The target is a VOC family protein from Paenibacillaceae, and the binder is a nanobody. Residues are numbered sequentially along each chain.

Target sequence: MATNPTGKTIPIFPCRSIDEQVEFYQALGFELTYRQARPNVYACVRHRITELHFFVLKQLEPSASYSMCYVSVPDVDDVYREFRERLKKACGKIPVKGFPRITKLNDLVEDRRFNLVDPAGNYLIIGQRHAVPKSIAGGPNEAERPTKFAVAYETAYKLTYGKEDHAQAARVLDLVLGKSAEASAPLRYKAFVLRADIAVSMDDPQLAKRYIGEAERLPLSAEEREEASAAADRLEELKSSWA

Starting nanobody, the first baseline: DVQLVESGGGLVQAGGSLRLSCAASGFDVSSHAMYWGRQAPGKGREWVSGIGGILGFTAYASSVKGRFTISRDNAKNTLYLQMNNLKPEDTALYYCVKPRIYESEDEGYLNDFDYWGQGTQVTVSS

Predicted structure:
Amino acid sequence: MATNPTGKTIPIFPCRSIDEQVEFYQALGFELTYRQARPNVYACVRHRITELHFFVLKQLEPSASYSMCYVSVPDVDDVYREFRERLKKACGKIPVKGFPRITKLNDLVEDRRFNLVDPAGNYLIIGQRHAVPKSIAGGPNEAERPTKFAVAYETAYKLTYGKEDHAQAARVLDLVLGKSAEASAPLRYKAFVLRADIAVSMDDPQLAKRYIGEAERLPLSAEEREEASAAADRLEELKSSWA
Amino acid sequence: DVQLVESGGGLVQAGGSLRLSCAASGFDVSSHAMYWGRQAPGKGREWVSGIGGILGFTAYASSVKGRFTISRDNAKNTLYLQMNNLKPEDTALYYCVKPRIYESEDEGYLNDFDYWGQGTQVTVSS
């Protein structure tokens, strides 16, 4: 018996160059299934996670794009690992800014997700819904009020990785980074790495280098290094991105 | 595999009309870009019109725009070219073409290695 078919969405995204798009998606493991040059330039690519079509818009500005889709996948960690490995092979490094780029895999309240941004500025938001919402899974077992530093860090983190509002994230984090060291060493380290990440995203390499240096100068114990291990991994990625 | 058989050509007076047909086999005409091309005596090949394979957009050479209409009938797997207000300079052997998948966006003109029909002669008398 055939399954009860439902509608299927195939995103059709603009780009400046079909050759550039096809090269990028083939490097990620997509298969080119169709292309034509006339009467209009058009291409179709397919991967186990989605099918995508492209048309040419010569005046497209990737930084002004609002084109996006959400791709729901059963195993986002597997997709993230594959795409990062393939991008490193194709580009020599994992691109963290510009077009194209891949954002950090983040564990948010409703899902675990990352963004893949292609050469034309189109967003593939690739995610896996949680079986149990994070607020329930985390449980309310902390009794202490968070410090101003901790609140600013969490707010900037959500602005950066949840909304990609880098300008507002920078403003929030800057309110606390210059204050006395009331934050724990791991939290200060995470904040410096986050601020460097924001600076990279905002194309300010001098500021990014400064905050990378601040993070590297913080002495961390073995326990503190483990607590901040994700930030340390991110720091290494950021250091490779400006060459 | 892929075969393209044109028909509908003939002798017509200037100002007249003809409808060319291209019966296709080995693929679905609705799922692939298709062209009409022509070759006048002593001249090179000329791209005349095309219809896209996915969304069905159409385009025409400037010399025929407004007079010719490309279309297809997916149930009959057939491509058409309606030619109205024919002129003596439209006299040519007309070909149905299935372009191969191109590797570059710089390609998209008539190519010897595309799939071609035998052609149907259109002769427009003054």

The structures here are computed, and so is every verdict on whether a mutation strengthens, weakens or preserves binding; nothing was measured in a lab.

## F57N

Q: F57 sits in the nanobody's CDR2, where its ring only grazes P39 and N40 of the target. What happens when the mutation F57N replaces that ring with a small, polar side chain?

A: The predicted effect is negative, so the baseline stays as it is. The model does not settle on a reliable position for N57, which leaves its new contacts unknown. One plausible reason is that asparagine gives up hydrophobic surface that phenylalanine could offer to P39. The original contact was slight, though, so this explanation is tentative.

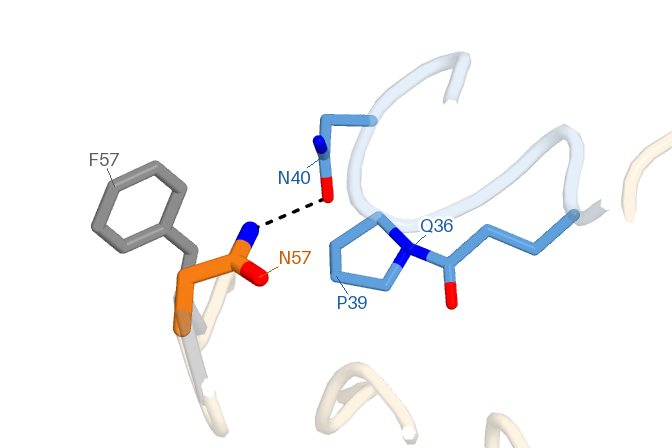
F57N in close-up, with the old side chain in gray, the new one in orange and the target's Q36, P39 and N40 in blue. These views use one predicted model apiece and draw its polar contacts as dashes; only those that persist from model to model count as bonds in the text.

## A33H with E103Q

Q: This variant carries two mutations. A33, in CDR1, makes a backbone hydrogen bond to the target's Y34 and rests against Q36. E103, in CDR3, makes a backbone hydrogen bond to R35. How does the nanobody fare with histidine at 33 and glutamine at 103?

A: The pair is predicted to be severely damaging, and the baseline is kept. Neither new residue is placed with any confidence, so the contacts cannot say what went wrong. Histidine is much bulkier than alanine, and glutamine lacks the negative charge that glutamate holds near R35. Either change could contribute, but this variant cannot separate them.

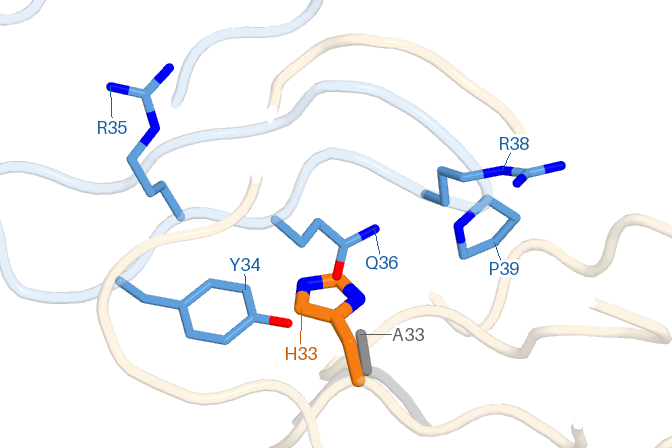
A33H laid onto the earlier design's pose, near the target's Y34, R35, Q36, R38 and P39.

## T58S with I101P

Q: T58, in CDR2, lightly touches the target's P39. I101, in CDR3, brushes Y34 and R35. Does it matter if T58 becomes serine and I101 becomes proline?

A: Predicted binding is essentially unchanged, and the baseline is not replaced. S58 keeps the same light touch on P39, while P101 has no lasting contact with the target. The likely reason is that neither original side chain had much of a contact to lose in this pose.

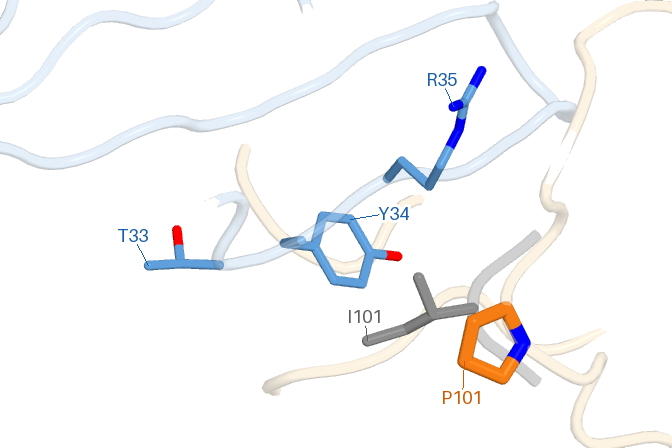
I101P in close-up, with the target's T33, Y34 and R35.

## E103R

Q: E103 returns, this time alone. In the baseline its backbone hydrogen-bonds to the target's R35, and its side chain carries a negative charge. What does the mutation to positively charged arginine do?

A: This variant is predicted to bind worse, so glutamate remains in the baseline. The position of R103 is uncertain in the model. Charge offers a simple inference: arginine puts a positive side chain near the target's own positive R35, where like charges would repel.

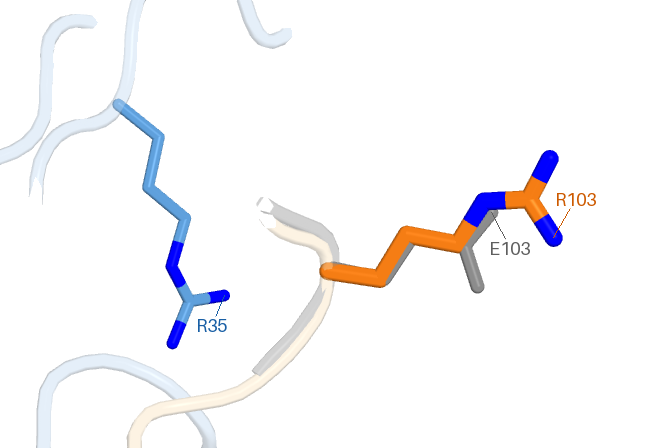
E103R in close-up, with the target's R35.

## S104A

Q: S104 is the next residue along CDR3, and it makes only light contact with the target's D19 and R35. Alanine is nearly the same size but has no hydroxyl group. Can the nanobody do without it?

A: The model says no, and firmly: S104A is predicted to diminish binding by a large margin. The baseline keeps its serine. A104 has no dependable position in the model, and contacts as slight as those of S104 do not explain so large an effect. The lost hydroxyl is the obvious chemical difference, but what it was doing remains unclear.

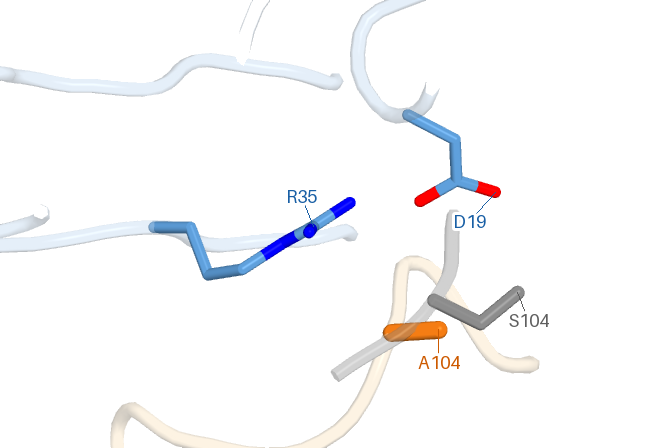
S104A in close-up, with the target's D19 and R35.

## I54F with F57N

Q: Two CDR2 mutations come together here. I54 packs against the target's Y34, Y42 and C44, and F57 grazes P39 and N40. What follows when 54 becomes phenylalanine and 57 becomes asparagine?

A: The combination is predicted to be advantageous, and it becomes the new baseline. F54 keeps all three of the contacts I54 had and adds H53, while N57 now packs on N40. Elsewhere, the side chain of E105 loses a hydrogen bond to the backbone of I18. A larger aromatic side chain probably covers more of the surface around Y34 and Y42. F57N alone had a negative predicted effect, so the gain may come from I54F or from the two working together; I54F was not tested by itself.

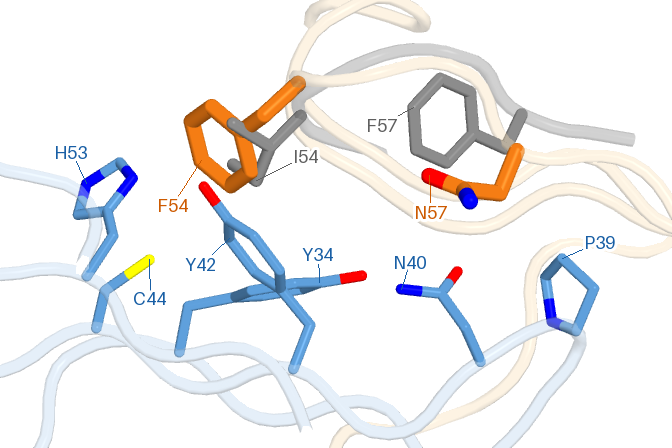
I54F and F57N in close-up, with the target's Y34, P39, N40, Y42, C44 and H53.

## Y102F

Q: In the current baseline, Y102 of CDR3 does little more than brush the target's R35. The mutation Y102F removes a single hydroxyl group and leaves the ring. Is that enough to matter?

A: It is: the predicted effect is positive, and Y102F joins the baseline. F102 now packs on L32, T33 and Y34. Its neighbors shift too, with the backbone of I101 hydrogen-bonding to the backbone of R35 and E103 packing on Q36. A likely reason is that phenylalanine, lacking the polar hydroxyl, is better suited to lie against a hydrophobic residue such as L32.

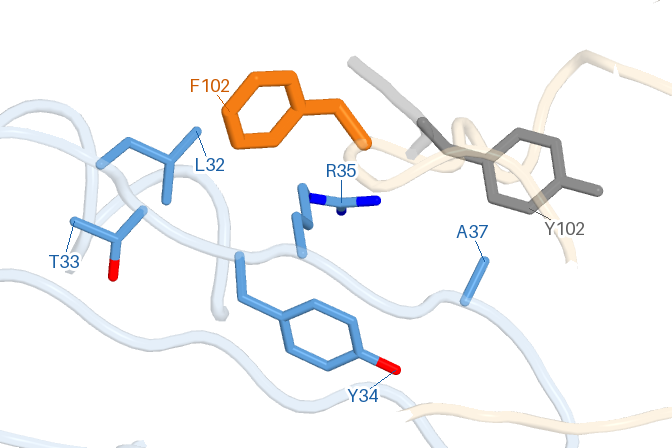
Y102F in close-up, with the target's L32, T33, Y34, R35 and A37.

## G52E with I101F

Q: G52, in CDR2, sits lightly against the target's Q36, P39 and N40. I101, in CDR3, packs on Y34 and shares a backbone-to-backbone hydrogen bond with R35. What if the first becomes glutamate and the second phenylalanine?

A: Predicted binding is sharply reduced, and the baseline carries on without either change. The model gives no trustworthy placement for E52 or F101. Both mutations add bulk at positions already close to the target, which may crowd the interface. How much each one contributes cannot be told from the pair.

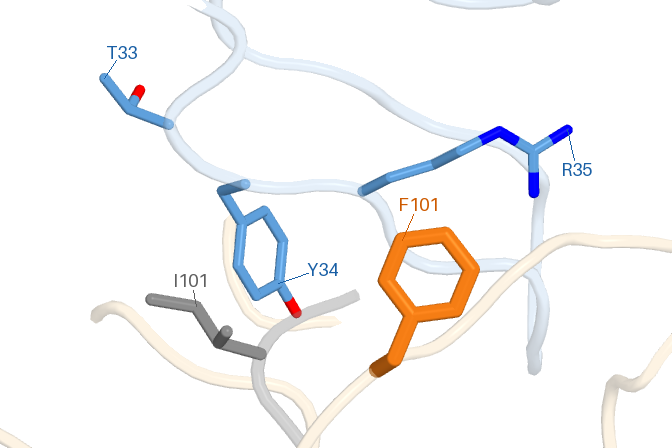
I101F laid onto the earlier design's pose, near the target's T33, Y34 and R35.

## H32V with L55F

Q: H32, in CDR1, packs on the target's Y34, and L55, in CDR2, packs on Y42. How does the nanobody respond to valine at 32 and phenylalanine at 55?

A: The pair is predicted to bind much worse, so both original residues stay. Locally, the picture looks healthy: V32 still packs on Y34, and F55 reaches I12 as well as Y42. The visible cost is elsewhere, where the side chain of E103 loses a hydrogen bond to the backbone of R38. That loss may play a part, but the contacts do not fully explain a drop of this size.

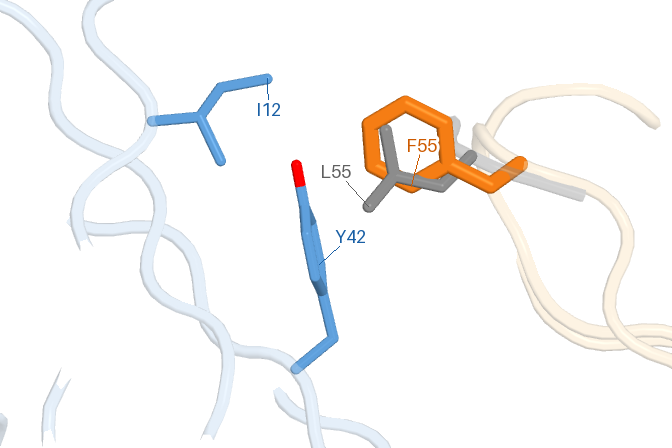
L55F in close-up, with the target's I12 and Y42.

## I101F with G108T

Q: Phenylalanine comes to position 101 again, now with a different partner. I101 packs on the target's Y34 and pairs with R35 through its backbone, while G108, also in CDR3, lightly touches R38. What happens with F101 and T108?

A: The variant is predicted to be damaging, and the baseline is unchanged. F101 does pack on T33 and Y34, but it loses the backbone bond to R35, and T108 has no steady contact. Meanwhile F102 lets go of T33 and Y34, and E103 loses its own backbone pairing with R35. It looks as if the large ring at 101 takes over space that F102 had been using, although G108T may also have a share in the result.

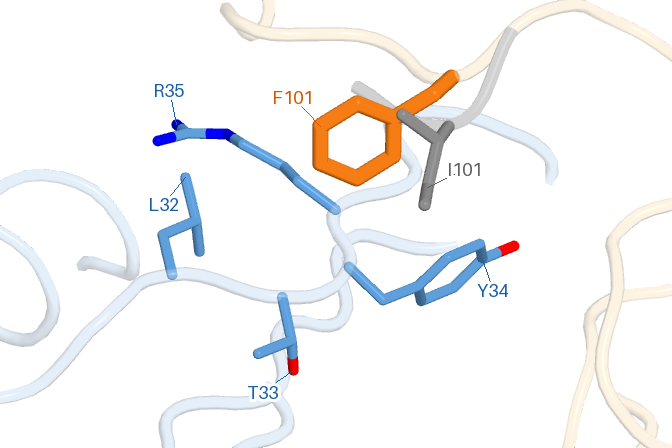
I101F in close-up, with the target's L32, T33, Y34 and R35.

## N57H with T58N

Q: N57 now packs on the target's N40, and its neighbor T58 lightly touches P39. Would histidine at 57 and asparagine at 58 serve this edge of CDR2?

A: They are predicted to diminish binding, so N57 and T58 remain. H57 only skims P39 and no longer packs on N40, while N58 touches P39 as lightly as T58 did. There are gains nearby: the backbone of F54 hydrogen-bonds to N40, and L55 reaches I12. Those gains do not seem to make up for the contact lost at 57, though the effect of T58N cannot be split off.

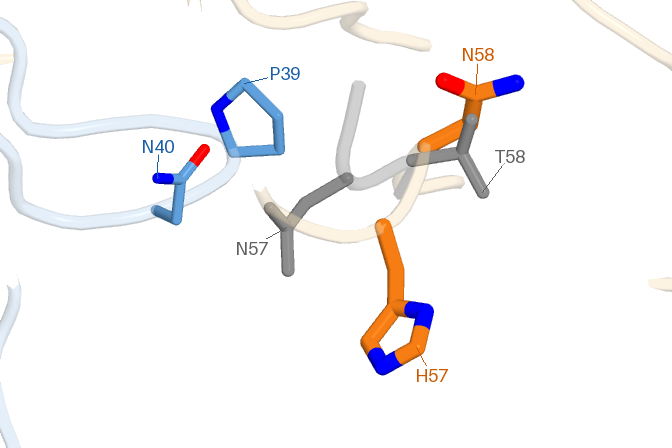
N57H and T58N in close-up, with the target's P39 and N40.

## S104G with Y109F

Q: S104 lightly touches the target's R35, A37 and R38 in this baseline, and Y109, further along CDR3, packs on R38. What do glycine at 104 and phenylalanine at 109 bring?

A: The predicted effect is negative, and the baseline holds. F109 still packs on R38, but G104 has no steady contact. The larger change is around them: I101 and E103 both lose their backbone pairing with R35, and F102 no longer packs on L32. Glycine is more flexible than serine, which may loosen the loop. Flexibility cannot be the whole story at 104, since S104A was also predicted to be harmful.

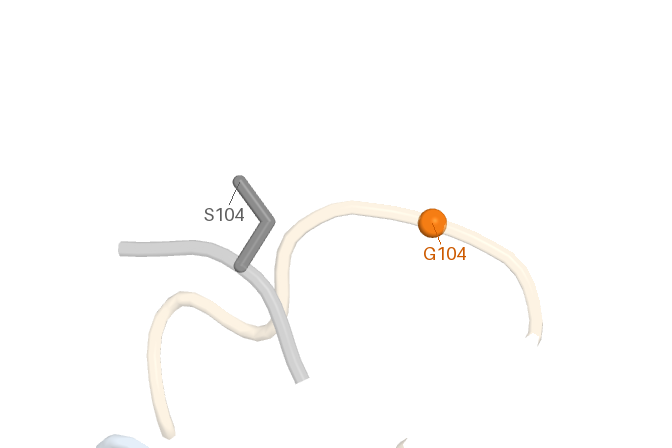
S104G, with the old binder laid onto the new pose; no target residue lies close enough to be drawn.

## F102W with Y109W

Q: F102 packs on the target's L32, T33 and Y34, and Y109 packs on R38. If aromatic rings suit these places, does the largest aromatic side chain, tryptophan, suit them too?

A: Not according to the model: this variant is predicted to bind worse, and the baseline keeps F102 and Y109. W109 still packs on R38, but W102 sits against R35 and Q36 instead of F102's three partners. E103 also loses its backbone pairing with R35, its packing on Q36 and a side-chain hydrogen bond to the backbone of A37. Tryptophan is probably too large for the place F102 occupies, though Y109W may add to the harm.

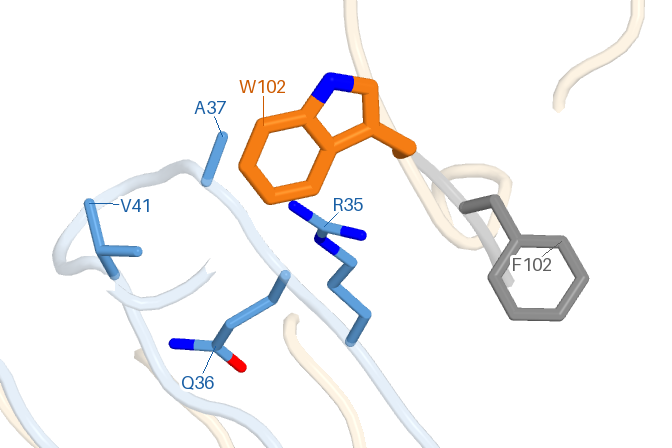
F102W, with the old binder laid onto the new pose, near the target's R35, Q36, A37 and V41.

## I101Q with F113L

Q: I101 packs on the target's Y34 and pairs with the backbone of R35. F113, near the end of CDR3, has no steady contact with the target. What changes with glutamine at 101 and leucine at 113?

A: Predicted binding is improved, and the variant becomes the new baseline. Q101 keeps both the packing on Y34 and the backbone pairing with R35, and its side chain adds a hydrogen bond to the backbone of T33. Isoleucine's side chain cannot form such a bond, which is a likely reason for the gain. L113 still makes no steady contact, but F113L could act indirectly, so the credit is not settled.

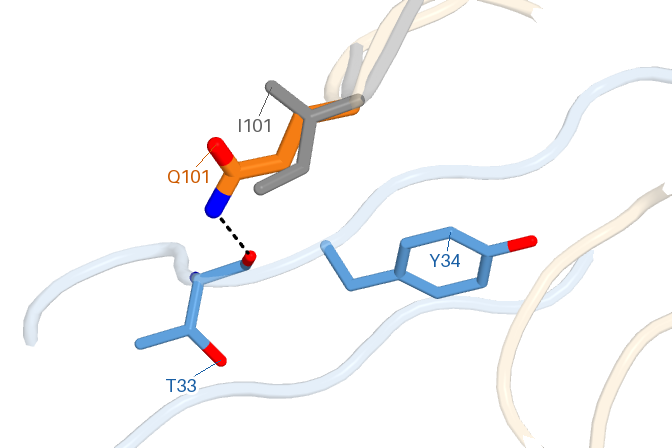
I101Q in close-up, with the target's T33 and Y34.

## N57F with F102Y

Q: Two positions go back to the residues they had at the start. N57 packs on the target's N40, and F102 packs on L32, T33 and Y34. What happens when phenylalanine returns to 57 and tyrosine to 102?

A: The reversal is predicted to be strongly damaging, and the baseline stays put. F57 still packs on N40, but Y102 drops all three of F102's partners and merely brushes R35 and A37. This agrees with the benefit predicted for Y102F, and the polar hydroxyl again seems a poor match for that spot. N57F may also contribute.

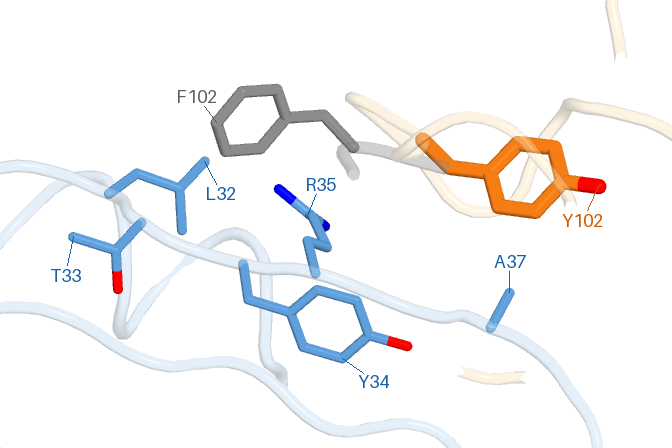
F102Y in close-up, with the target's L32, T33, Y34, R35 and A37.

## The overall best

The best design is the baseline that includes I101Q and F113L. Relative to the start it carries I54F, F57N, I101Q, Y102F and F113L, and it is predicted to bind far better, with moderate confidence in the modelled interface.

Final sequence: DVQLVESGGGLVQAGGSLRLSCAASGFDVSSHAMYWGRQAPGKGREWVSGIGGFLGNTAYASSVKGRFTISRDNAKNTLYLQMNNLKPEDTALYYCVKPRQFESEDEGYLNDLDYWGQGTQVTVSS

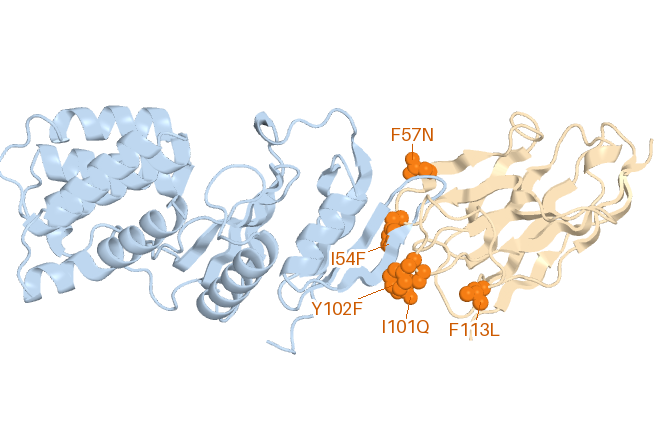
The whole final complex, with the target in pale blue, the binder in pale orange and the side chains that differ from the start as orange spheres.

## What this target wants from a binder

The predictions favor a nanobody that lays CDR2 and CDR3 against the target's stretch from L32 to Y42. At 54, a large aromatic side chain looks useful, since phenylalanine packs on Y34, Y42, C44 and H53, although I54F was only tested alongside F57N. At 102, phenylalanine is the best supported choice: it covers L32, T33 and Y34, while tyrosine reaches them poorly and tryptophan, tested with Y109W, shifts away.

Position 101 favors a side chain that can hydrogen-bond to the backbone of T33 without crowding F102. Glutamine fits that description, whereas phenylalanine did poorly in both pairs that carried it. At 103, the predictions favor keeping glutamate near R35: arginine is unfavorable alone, and glutamine is unfavorable in a pair. Serine at 104 also deserves to be left alone, even though its contacts do not show why.

Position 57 depends on its surroundings. Asparagine has a negative predicted effect in the starting design but belongs to a favorable pair with F54, and replacing it later did not help in either pair tried. At 33 and 52, the small original residues look safer, since bulkier ones appeared only in strongly unfavorable pairs.

The main things to avoid are added positive charge near R35, extra bulk where the loops already sit close to the target, and changes that cost CDR3 its backbone pairing with R35.